# Fitting a helical minibinder to a DUF6504 protein

The surface this binder covers is built largely from loops rich in arginine, next to a short helix that displays neighbouring tryptophans. It belongs to a DUF6504 domain-containing protein from Bacillota, and the 94-residue binder meets it mainly with its second and third helices.

Target: MTHEDRKDRVTGSGIQGKPLQSRFIGSPVKVEYSQEPGYKRPLTLSWDGQEAAVSEVISRWDDWGFGATPPKRRHWWQRRHRTYYRVKTADGRTFELYYDRSRREWFLTREILGS

Starting binder: MSEEVRRLIRELRRKVDELERAVERAGGREDSEELDRMEMEVNEILERLLDAADDYGDDETWNKLLEIKEWQEKYEGKPGFKKNLAKFIKEKMQ

Here is the predicted structure of the unmutated complex.
Amino acid sequence: MTHEDRKDRVTGSGIQGKPLQSRFIGSPVKVEYSQEPGYKRPLTLSWDGQEAAVSEVISRWDDWGFGATPPKRRHWWQRRHRTYYRVKTADGRTFELYYDRSRREWFLTREILGS
Amino acid sequence: MSEEVRRLIRELRRKVDELERAVERAGGREDSEELDRMEMEVNEILERLLDAADDYGDDETWNKLLEIKEWQEKYEGKPGFKKNLAKFIKEKMQ
């Protein structure tokens, strides 16, 4: 079992009161995207020898903050700006991933499993 | 270079000119609430510029912002910080 597997097996929240099940991935991902005004729209995901075409962006949200950085040490470069995406791929899978704007890196967090 | 990045660079240059002149009018003293506010405004523009540089794939501007970050980390807390910050930004963001 990887270190990442110990952290997160199940999300506790879902639509309509039913918990969503998820599988943690925790991997860098290569993303081909189209630059839209103010955000990047994912088109293709590539990771760990796999490739998947994005058929739909189900939702997108931003997470801003300084994490554990103390208030007096908060600098403009330390503000974390992640854009999270929940996407459906052409093969019917659903993933959560994010783009970290201050590192210019994409990270594939988990697969969202159907009920 | 995108028009949004150009606009932010112009705004940044204007604000650092204002900060430098305000420090000079204060005889080089940097321990006032007004000067702290002006430094905060500069930092807010730097944050917006980082986002815009990324949004438009402006690698040159993004790398210059990294140099400004490194400078601020090195000189934080040293005498003359606000004046020298303004000078460094003006040199970097021509």
């Amino acid at each position: 079992m990887t270190h990442e597997d110990r952290k997160d097996r199940v999300t506790g929240s879902g639509i309509q009161g039913k918990p969503l099940q998820s599988r943690f991935i925790g991997s860098p991902v290569k993303v081909e995207y189209s630059q839209e005004p103010g955000y990047k729209r994912p088109l293709t995901l590539s990771w760990d020898g796999q490739e998947a075409a994005v058929s739909e962006v189900i939702s997108r949200w931003d997470d801003w903050g300084f994490g554990a950085t103390p208030p007096k040490r908060r600098h403009w470069w330390q503000r974390r700006h992640r854009t999270y995406y929940r996407v459906k791929t052409a093969d019917g899978r659903t993933f959560e991933l994010y783009y970290d704007r201050s590192r210019r890196e994409w990270f594939l967090t988990r697969e969202i499993l159907g009920s | 270079m995108s028009e949004e990045v150009r606009r932010l660079i112009r705004e940044l240059r204007r604000k650092v000119d204002e900060l430098e002149r305000a420090v000079e009018r204060a005889g080089g003293r940097e321990d006032s609430e007004e000067l702290d506010r002006m430094e905060m405004e500069v930092n807010e523009i730097l944050e917006r510029l980082l986002d815009a540089a990324d949004d438009y794939g402006d690698d040159e501007t993004w790398n210059k912002l990294l140099e400004i970050k490194e400078w601020q980390e090195k000189y934080e807390g040293k005498p003359g910080f606000k004046k020298n910050l303004a000078k460094f930004i003006k040199e970097k963001m021509q």

Every structure and binding change described here is a computational prediction, not an observation. All mutations are in the binder, and the starting design serves as the current lead until a variant displaces it.

## Trial 1

Together, p.Asp58Ala and p.Lys69Met have no appreciable effect on predicted binding. Loop residue Asp58 only grazes target Arg104, so alanine gives up little. On helix 3, methionine lies against target Trp76 and Trp77 as lysine does, suggesting that either long chain serves. Neither mutation is kept.

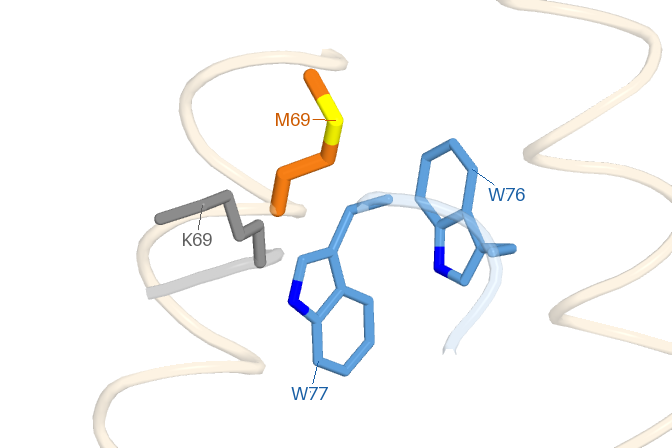
Binder p.Lys69Met beside target Trp76 and Trp77, with the old side chain gray, the new one orange and target residues blue. Only one of the repeated predictions is pictured each time, with dashes for its possible hydrogen bonds; a bond that most other predictions lack is treated as absent in the text.

## Trial 2

In the variant with p.Asn43Leu, p.Asp58Tyr, p.Leu65Met and p.Lys69Ile, modelled recognition of the target is poorer. Binder Asn43, Leu65 and Lys69 all rest on target Trp76, so much of its pocket changes at once. No reliable pose emerges to show which change matters, and the set is dropped.

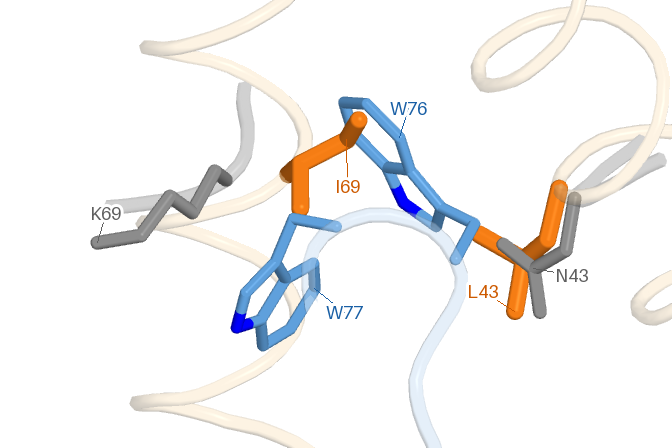
Mutations p.Lys69Ile and p.Asn43Leu near target Trp76 and Trp77, with the variant laid onto the earlier pose.

## Trial 3

With p.Glu47Trp and p.Asp54Met, the predicted grip is looser than before. On helix 2, Glu47 pairs with target Arg79, while Asp54 forms salt bridges with target Lys40, Arg101 and Arg104. Neutral replacements cannot supply these charge pairs, a plausible cause, though the variant's placement is uncertain. The current lead stays.

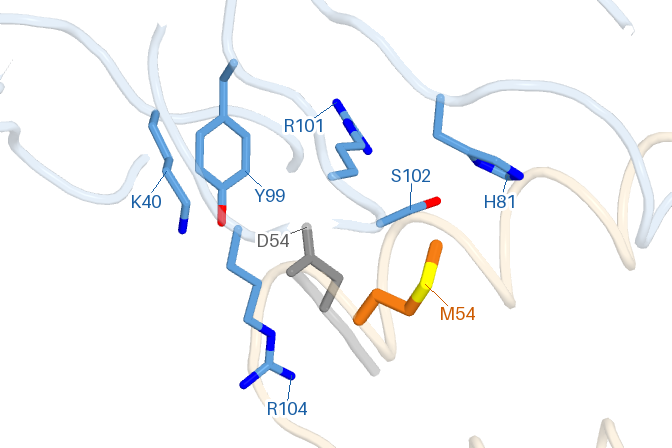
Mutation p.Asp54Met among target Lys40, Tyr99, Arg101 and Arg104.

## Trial 4

Combining p.Leu46Tyr, p.Glu47Lys, p.Lys69Tyr and p.Gln72Arg greatly weakens computed binding, and the variant is discarded. Lys47 puts a positive charge where glutamate faces target Arg79, and the other mutations replace residues that touch target Trp76. Repulsion and crowding are both possible, but there is no trustworthy pose to check.

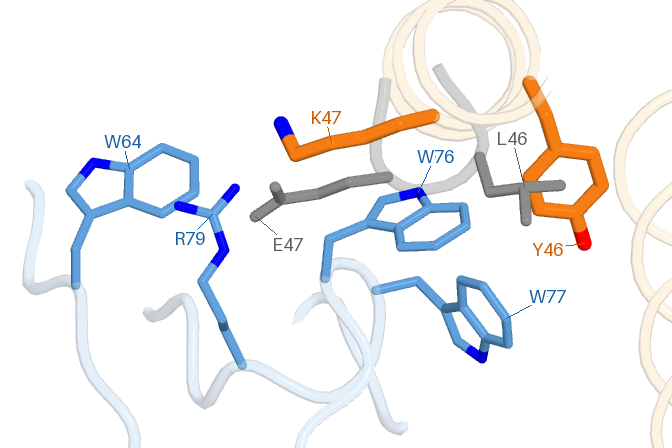
Mutations p.Glu47Lys and p.Leu46Tyr near target Trp64, Trp76, Trp77 and Arg79.

## Trial 5

The p.Glu47Lys, p.Asp54Glu binder is likely looser than the current lead in the model, and is set aside. Again the charge facing target Arg79 is reversed, while position 54 stays acidic but lengthens. Without a dependable pose, their effects cannot be separated.

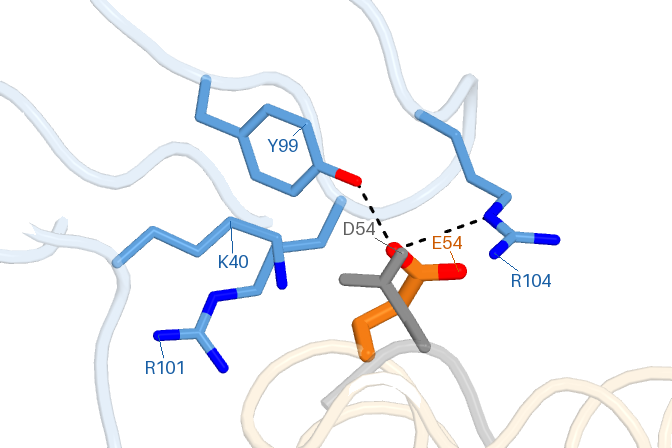
Mutation p.Asp54Glu with target Lys40, Tyr99, Arg101 and Arg104.

## Trial 6

The pair p.Asp55Thr and p.Glu73Phe weakens predicted binding sharply and is not kept. Threonine cannot reproduce the salt bridge from Asp55 to target Arg101, and phenylalanine adds bulk where Glu73 meets target Trp77. The model finds no convincing placement, leaving the cause open.

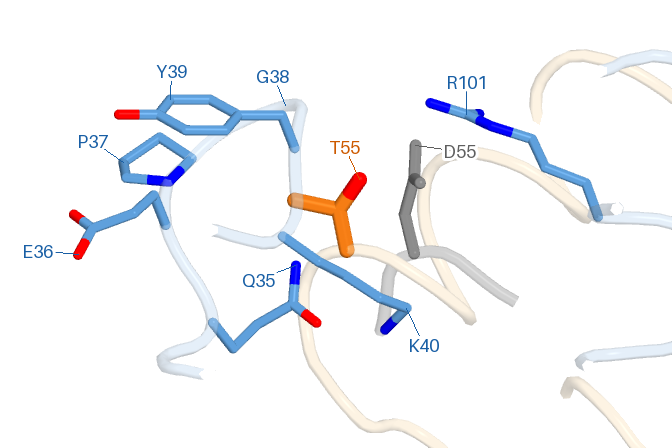
Mutation p.Asp55Thr beside target Gln35 through Lys40 and Arg101.

## Trial 7

In the p.Glu47Asp, p.Leu65Met variant, predicted recognition is better, and it becomes the current lead. The shorter Asp47 keeps the salt bridge to target Arg79 while also touching target Trp76 and hydrogen-bonding to His81. Met65 meets Trp76 much as leucine did. The contacts point toward the aspartate, although neither mutation is tested alone.

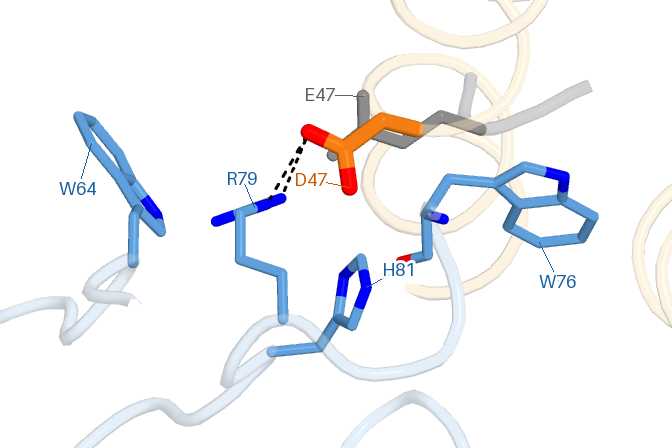
Mutation p.Glu47Asp with target Trp64, Trp76, Arg79 and His81.

## Trial 8

With p.Asp36Glu and p.Glu73Lys, the modelled grip is no tighter or looser than before. Binder position 36 makes no lasting target contact with either acid. Lys73 leans on target Trp77 as glutamate does, so this contact seems tolerant of either charge. Neither mutation carries forward.

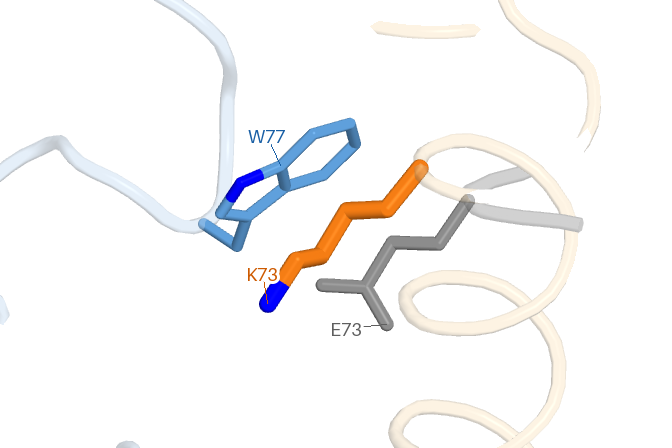
Mutation p.Glu73Lys beside target Trp77.

## Trial 9

Introducing p.Gly57Ser and p.Trp62Leu greatly weakens predicted binding, so the current lead stands. Binder Trp62 lies against target Arg104 and hydrogen-bonds to the backbone of Arg101; leucine has neither its broad ring nor its side-chain donor. Replacing Gly57, which just brushes target Gln35, could also strain the binder's loop. No credible pose settles the question.

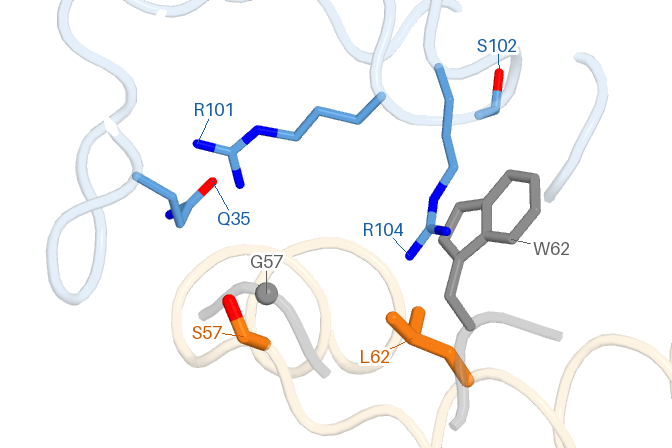
Mutations p.Trp62Leu and p.Gly57Ser near target Gln35, Arg101, Ser102 and Arg104.

## Trial 10

The p.Glu39Arg, p.Glu73Lys binder is likely tighter than the current lead, by computation, and replaces it. Lys73 still rests on target Trp77, and its neutral showing in trial 8 hints that Arg39, on helix 2, makes the difference. Yet the arginine only skims Trp77, where glutamate had no steady contact. Binder Asp47 and Asp51 now reach target Trp64, but other contacts lapse, so the gain is only partly explained.

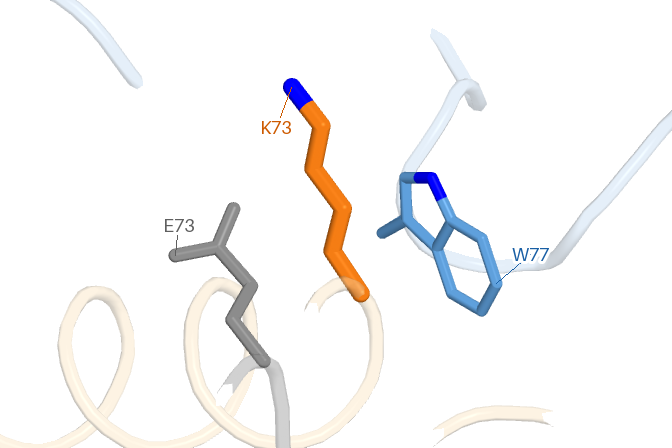
Mutation p.Glu73Lys against target Trp77.

## Trial 11

Together, p.Asn43Asp, p.Asp51Phe, p.Gln72Tyr and p.Glu76Thr improve predicted binding, and all enter the current lead. Asp43 accepts a hydrogen bond from the backbone of target Trp76. Phe51 gives up aspartate's hydrogen bonds to target Trp64 and His81 and lies against Gly38, Trp64 and Arg101.

Binder Tyr72 spans target His75, Trp76 and Trp77, where glutamine touched only Trp76. Binder Thr76 meets His75 and hydrogen-bonds to Trp77, while Arg39 now engages His75 and the backbone of target Arg74. Broader aromatic contact and better anchoring probably both help, but the credit cannot be divided.

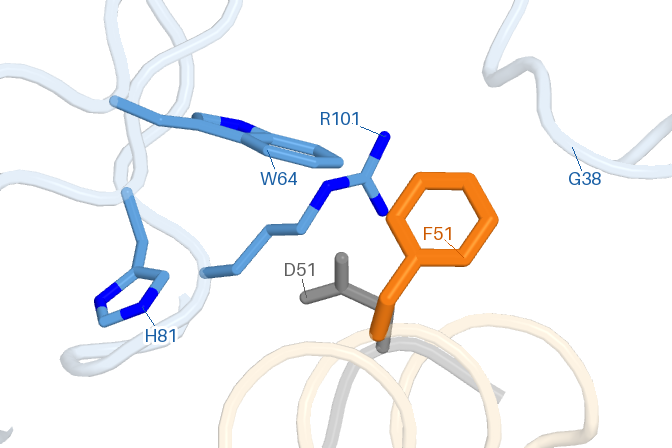
Mutation p.Asp51Phe with target Gly38, Trp64, His81 and Arg101.

## Trial 12

In the p.Arg39Ala, p.Asp43Asn variant, modelled recognition is far poorer, and both mutations are dropped. Alanine cannot reach target Arg74 or His75. Asn43 still touches target Trp76 but loses the hydrogen bond to its backbone. Together, these positions appear to pin this stretch of the target.

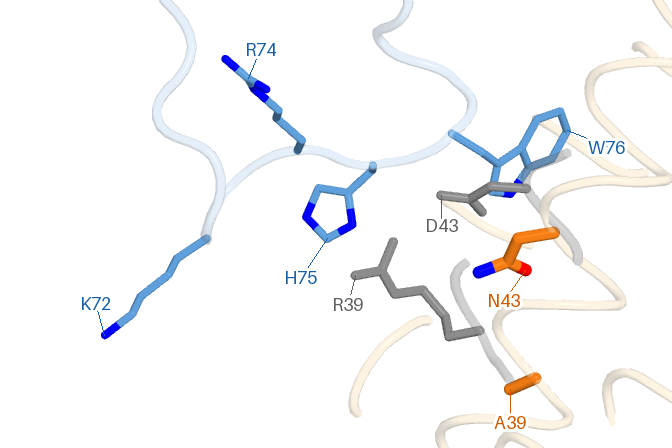
Mutations p.Asp43Asn and p.Arg39Ala near target Arg74, His75 and Trp76.

## Trial 13

With p.Arg39Lys and p.Leu46Ala, the predicted grip is much looser, and the current lead is retained. Lys39 keeps the charge but loses target Arg74 and His75, suggesting that arginine's flat guanidinium group matters. Ala46 still touches target Trp76, though with less surface than leucine, and binder Asp43 and Asp47 lose their hydrogen bonds to that residue.

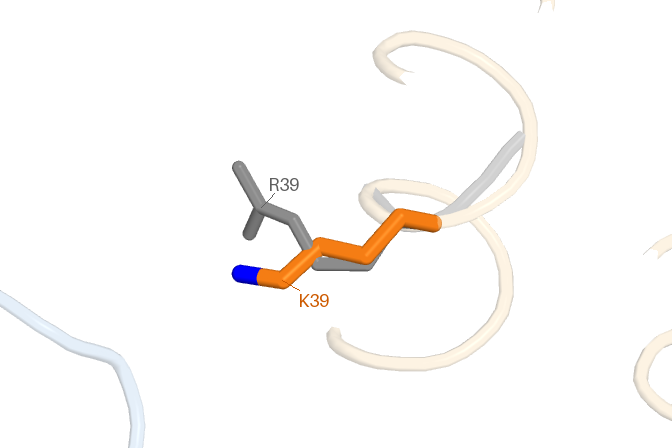
Mutation p.Arg39Lys, with the old binder laid onto the new pose and no target residue near enough to draw.

## Trial 14

Combining p.Met65Leu and p.Leu66Asp strengthens computed binding, and both carry forward. On helix 3, the restored Leu65 meets target Trp76 as methionine did, and Asp66 comes within faint contact of target Ser102. Binder Lys69 shifts its hydrogen bond to that serine's backbone. An added acid may suit the basic surroundings, but these small changes do not clearly explain the gain.

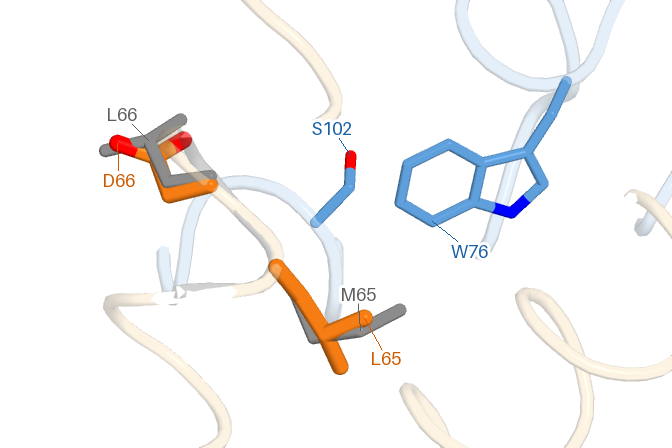
Mutations p.Met65Leu and p.Leu66Asp with target Trp76 and Ser102.

## Trial 15

The p.Phe51Asp, p.Lys73Ile binder is predicted to be far looser than the current lead, and is discarded. Asp51 hydrogen-bonds to target His81 but loses the ring's contacts with Gly38 and Trp64, while Ile73 still touches target Trp77. Binder Arg39 and Asp43 also lose their backbone hydrogen bonds to the target, so the disturbance appears to spread.

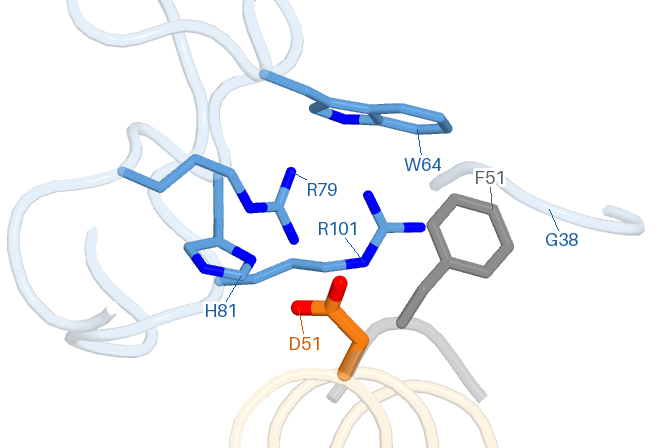
Mutation p.Phe51Asp among target Gly38, Trp64, Arg79, His81 and Arg101.

## Trial 16

The pair p.Asp47Tyr and p.Asp59Tyr weakens predicted binding greatly and is not kept. The aspartates' salt bridges to target Arg79 and Arg104 give way to ring contacts. Tyr59 adds hydrogen bonds to target Tyr33 and Lys40, but these apparently cannot offset the lost charge pairs and the release of the Arg39 and Asp43 anchors.

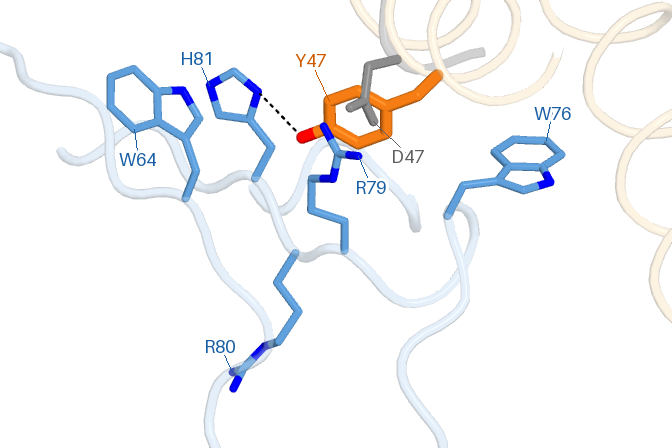
Mutation p.Asp47Tyr with target Trp64, Trp76, Arg79 and His81.

## Trial 17

In the p.Leu46Val, p.Asp54Glu variant, computed recognition is poorer, so the current lead stays. Val46 still meets target Trp76, but binder Leu65 no longer does. Glu54 keeps target Lys40, Tyr99 and Arg101 and loses Arg104. Aspartate's length may fit this cluster better, consistent with trials 3 and 5, though position 54 never changes alone.

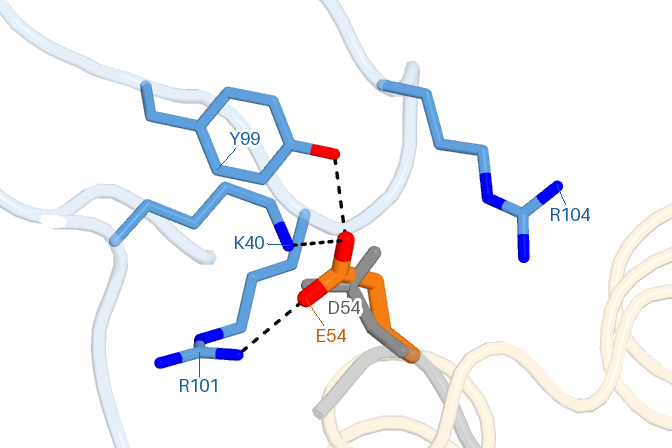
Mutation p.Asp54Glu amid target Lys40, Tyr99, Arg101 and Arg104.

## Trial 18

With p.Asp47Glu and p.Asp55Ser, the modelled grip is far looser, and both are dropped. Glu47 keeps the salt bridge to target Arg79 but loses the hydrogen bonds to Trp76 and His81. Ser55 stays by target Gln35 and Gly38, bonding through its own backbone, and adds a hydrogen bond to Arg101. The Arg39 and Asp43 anchors slip again, perhaps because the longer acid displaces helix 2.

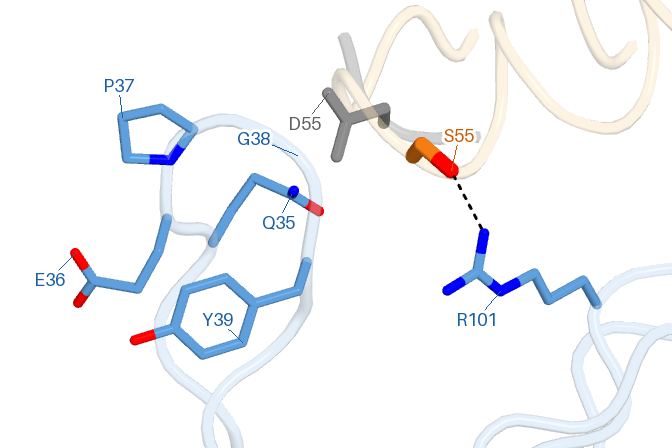
Mutation p.Asp55Ser beside target Gln35 through Tyr39 and Arg101.

## Trial 19

Introducing p.Leu50Phe and p.Lys73Ala greatly weakens predicted binding, and neither is kept. Leu50 fits among target Trp76, His81 and Ser102, whereas phenylalanine retains only Ser102, possibly because its ring is too large. Ala73 scarcely reaches target Trp77, and the Arg39 and Asp43 anchors are lost.

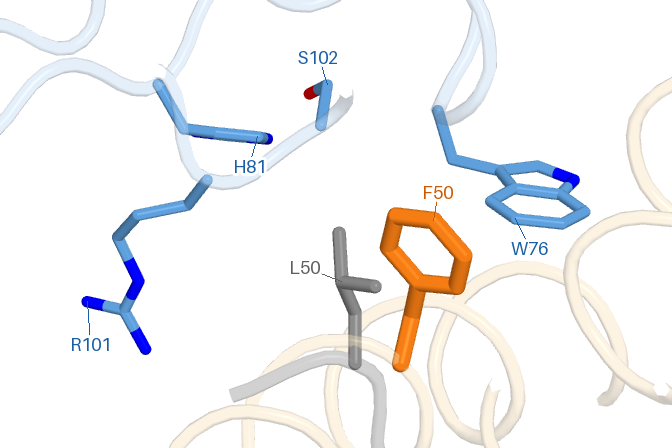
Mutation p.Leu50Phe with target Trp76, His81, Arg101 and Ser102.

## What the target asks of a binder

The best design comes from trial 14, with a confidently modelled interface and predicted binding far better than at the start. It carries p.Glu39Arg, p.Asn43Asp, p.Glu47Asp, p.Asp51Phe, p.Leu66Asp, p.Gln72Tyr, p.Glu73Lys and p.Glu76Thr.

Final binder: MSEEVRRLIRELRRKVDELERAVERAGGREDSEELDRMRMEVDEILDRLLFAADDYGDDETWNKLDEIKEWYKKYTGKPGFKKNLAKFIKEKMQ

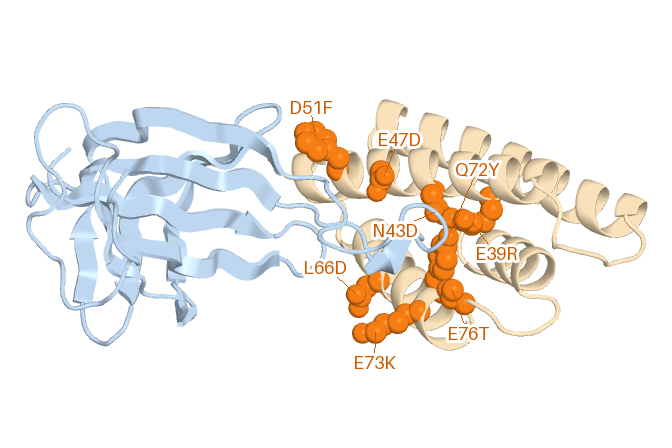
The final complex, with the target pale blue, the binder pale orange and side chains that differ from the start as orange spheres.

The predictions favor a close-fitting pocket for target Trp76 and Trp77, made from binder leucines at 46, 50 and 65, Tyr72 and long chains at 69 and 73. They also favor Arg39 and Asp43 holding the adjoining target backbone; these hydrogen bonds vanish in many of the weakest late variants.

For the target's basic residues, the predictions favor short acids: binder Asp47 for Arg79, Asp54 for Lys40, Arg101 and Arg104, and Asp59 for Arg104. Binder Asp55 holds target Gln35 and Gly38, while aromatic Phe51 and Trp62 cover target Trp64 and Arg104 respectively.

Because mutations always come in groups, single-position preferences remain inferences. With that caution, the predictions argue against lengthening or neutralizing the acids at 47 and 54, reversing the charge at 47, resizing the leucines at 46 and 50, and giving up Arg39, Phe51 or Trp62.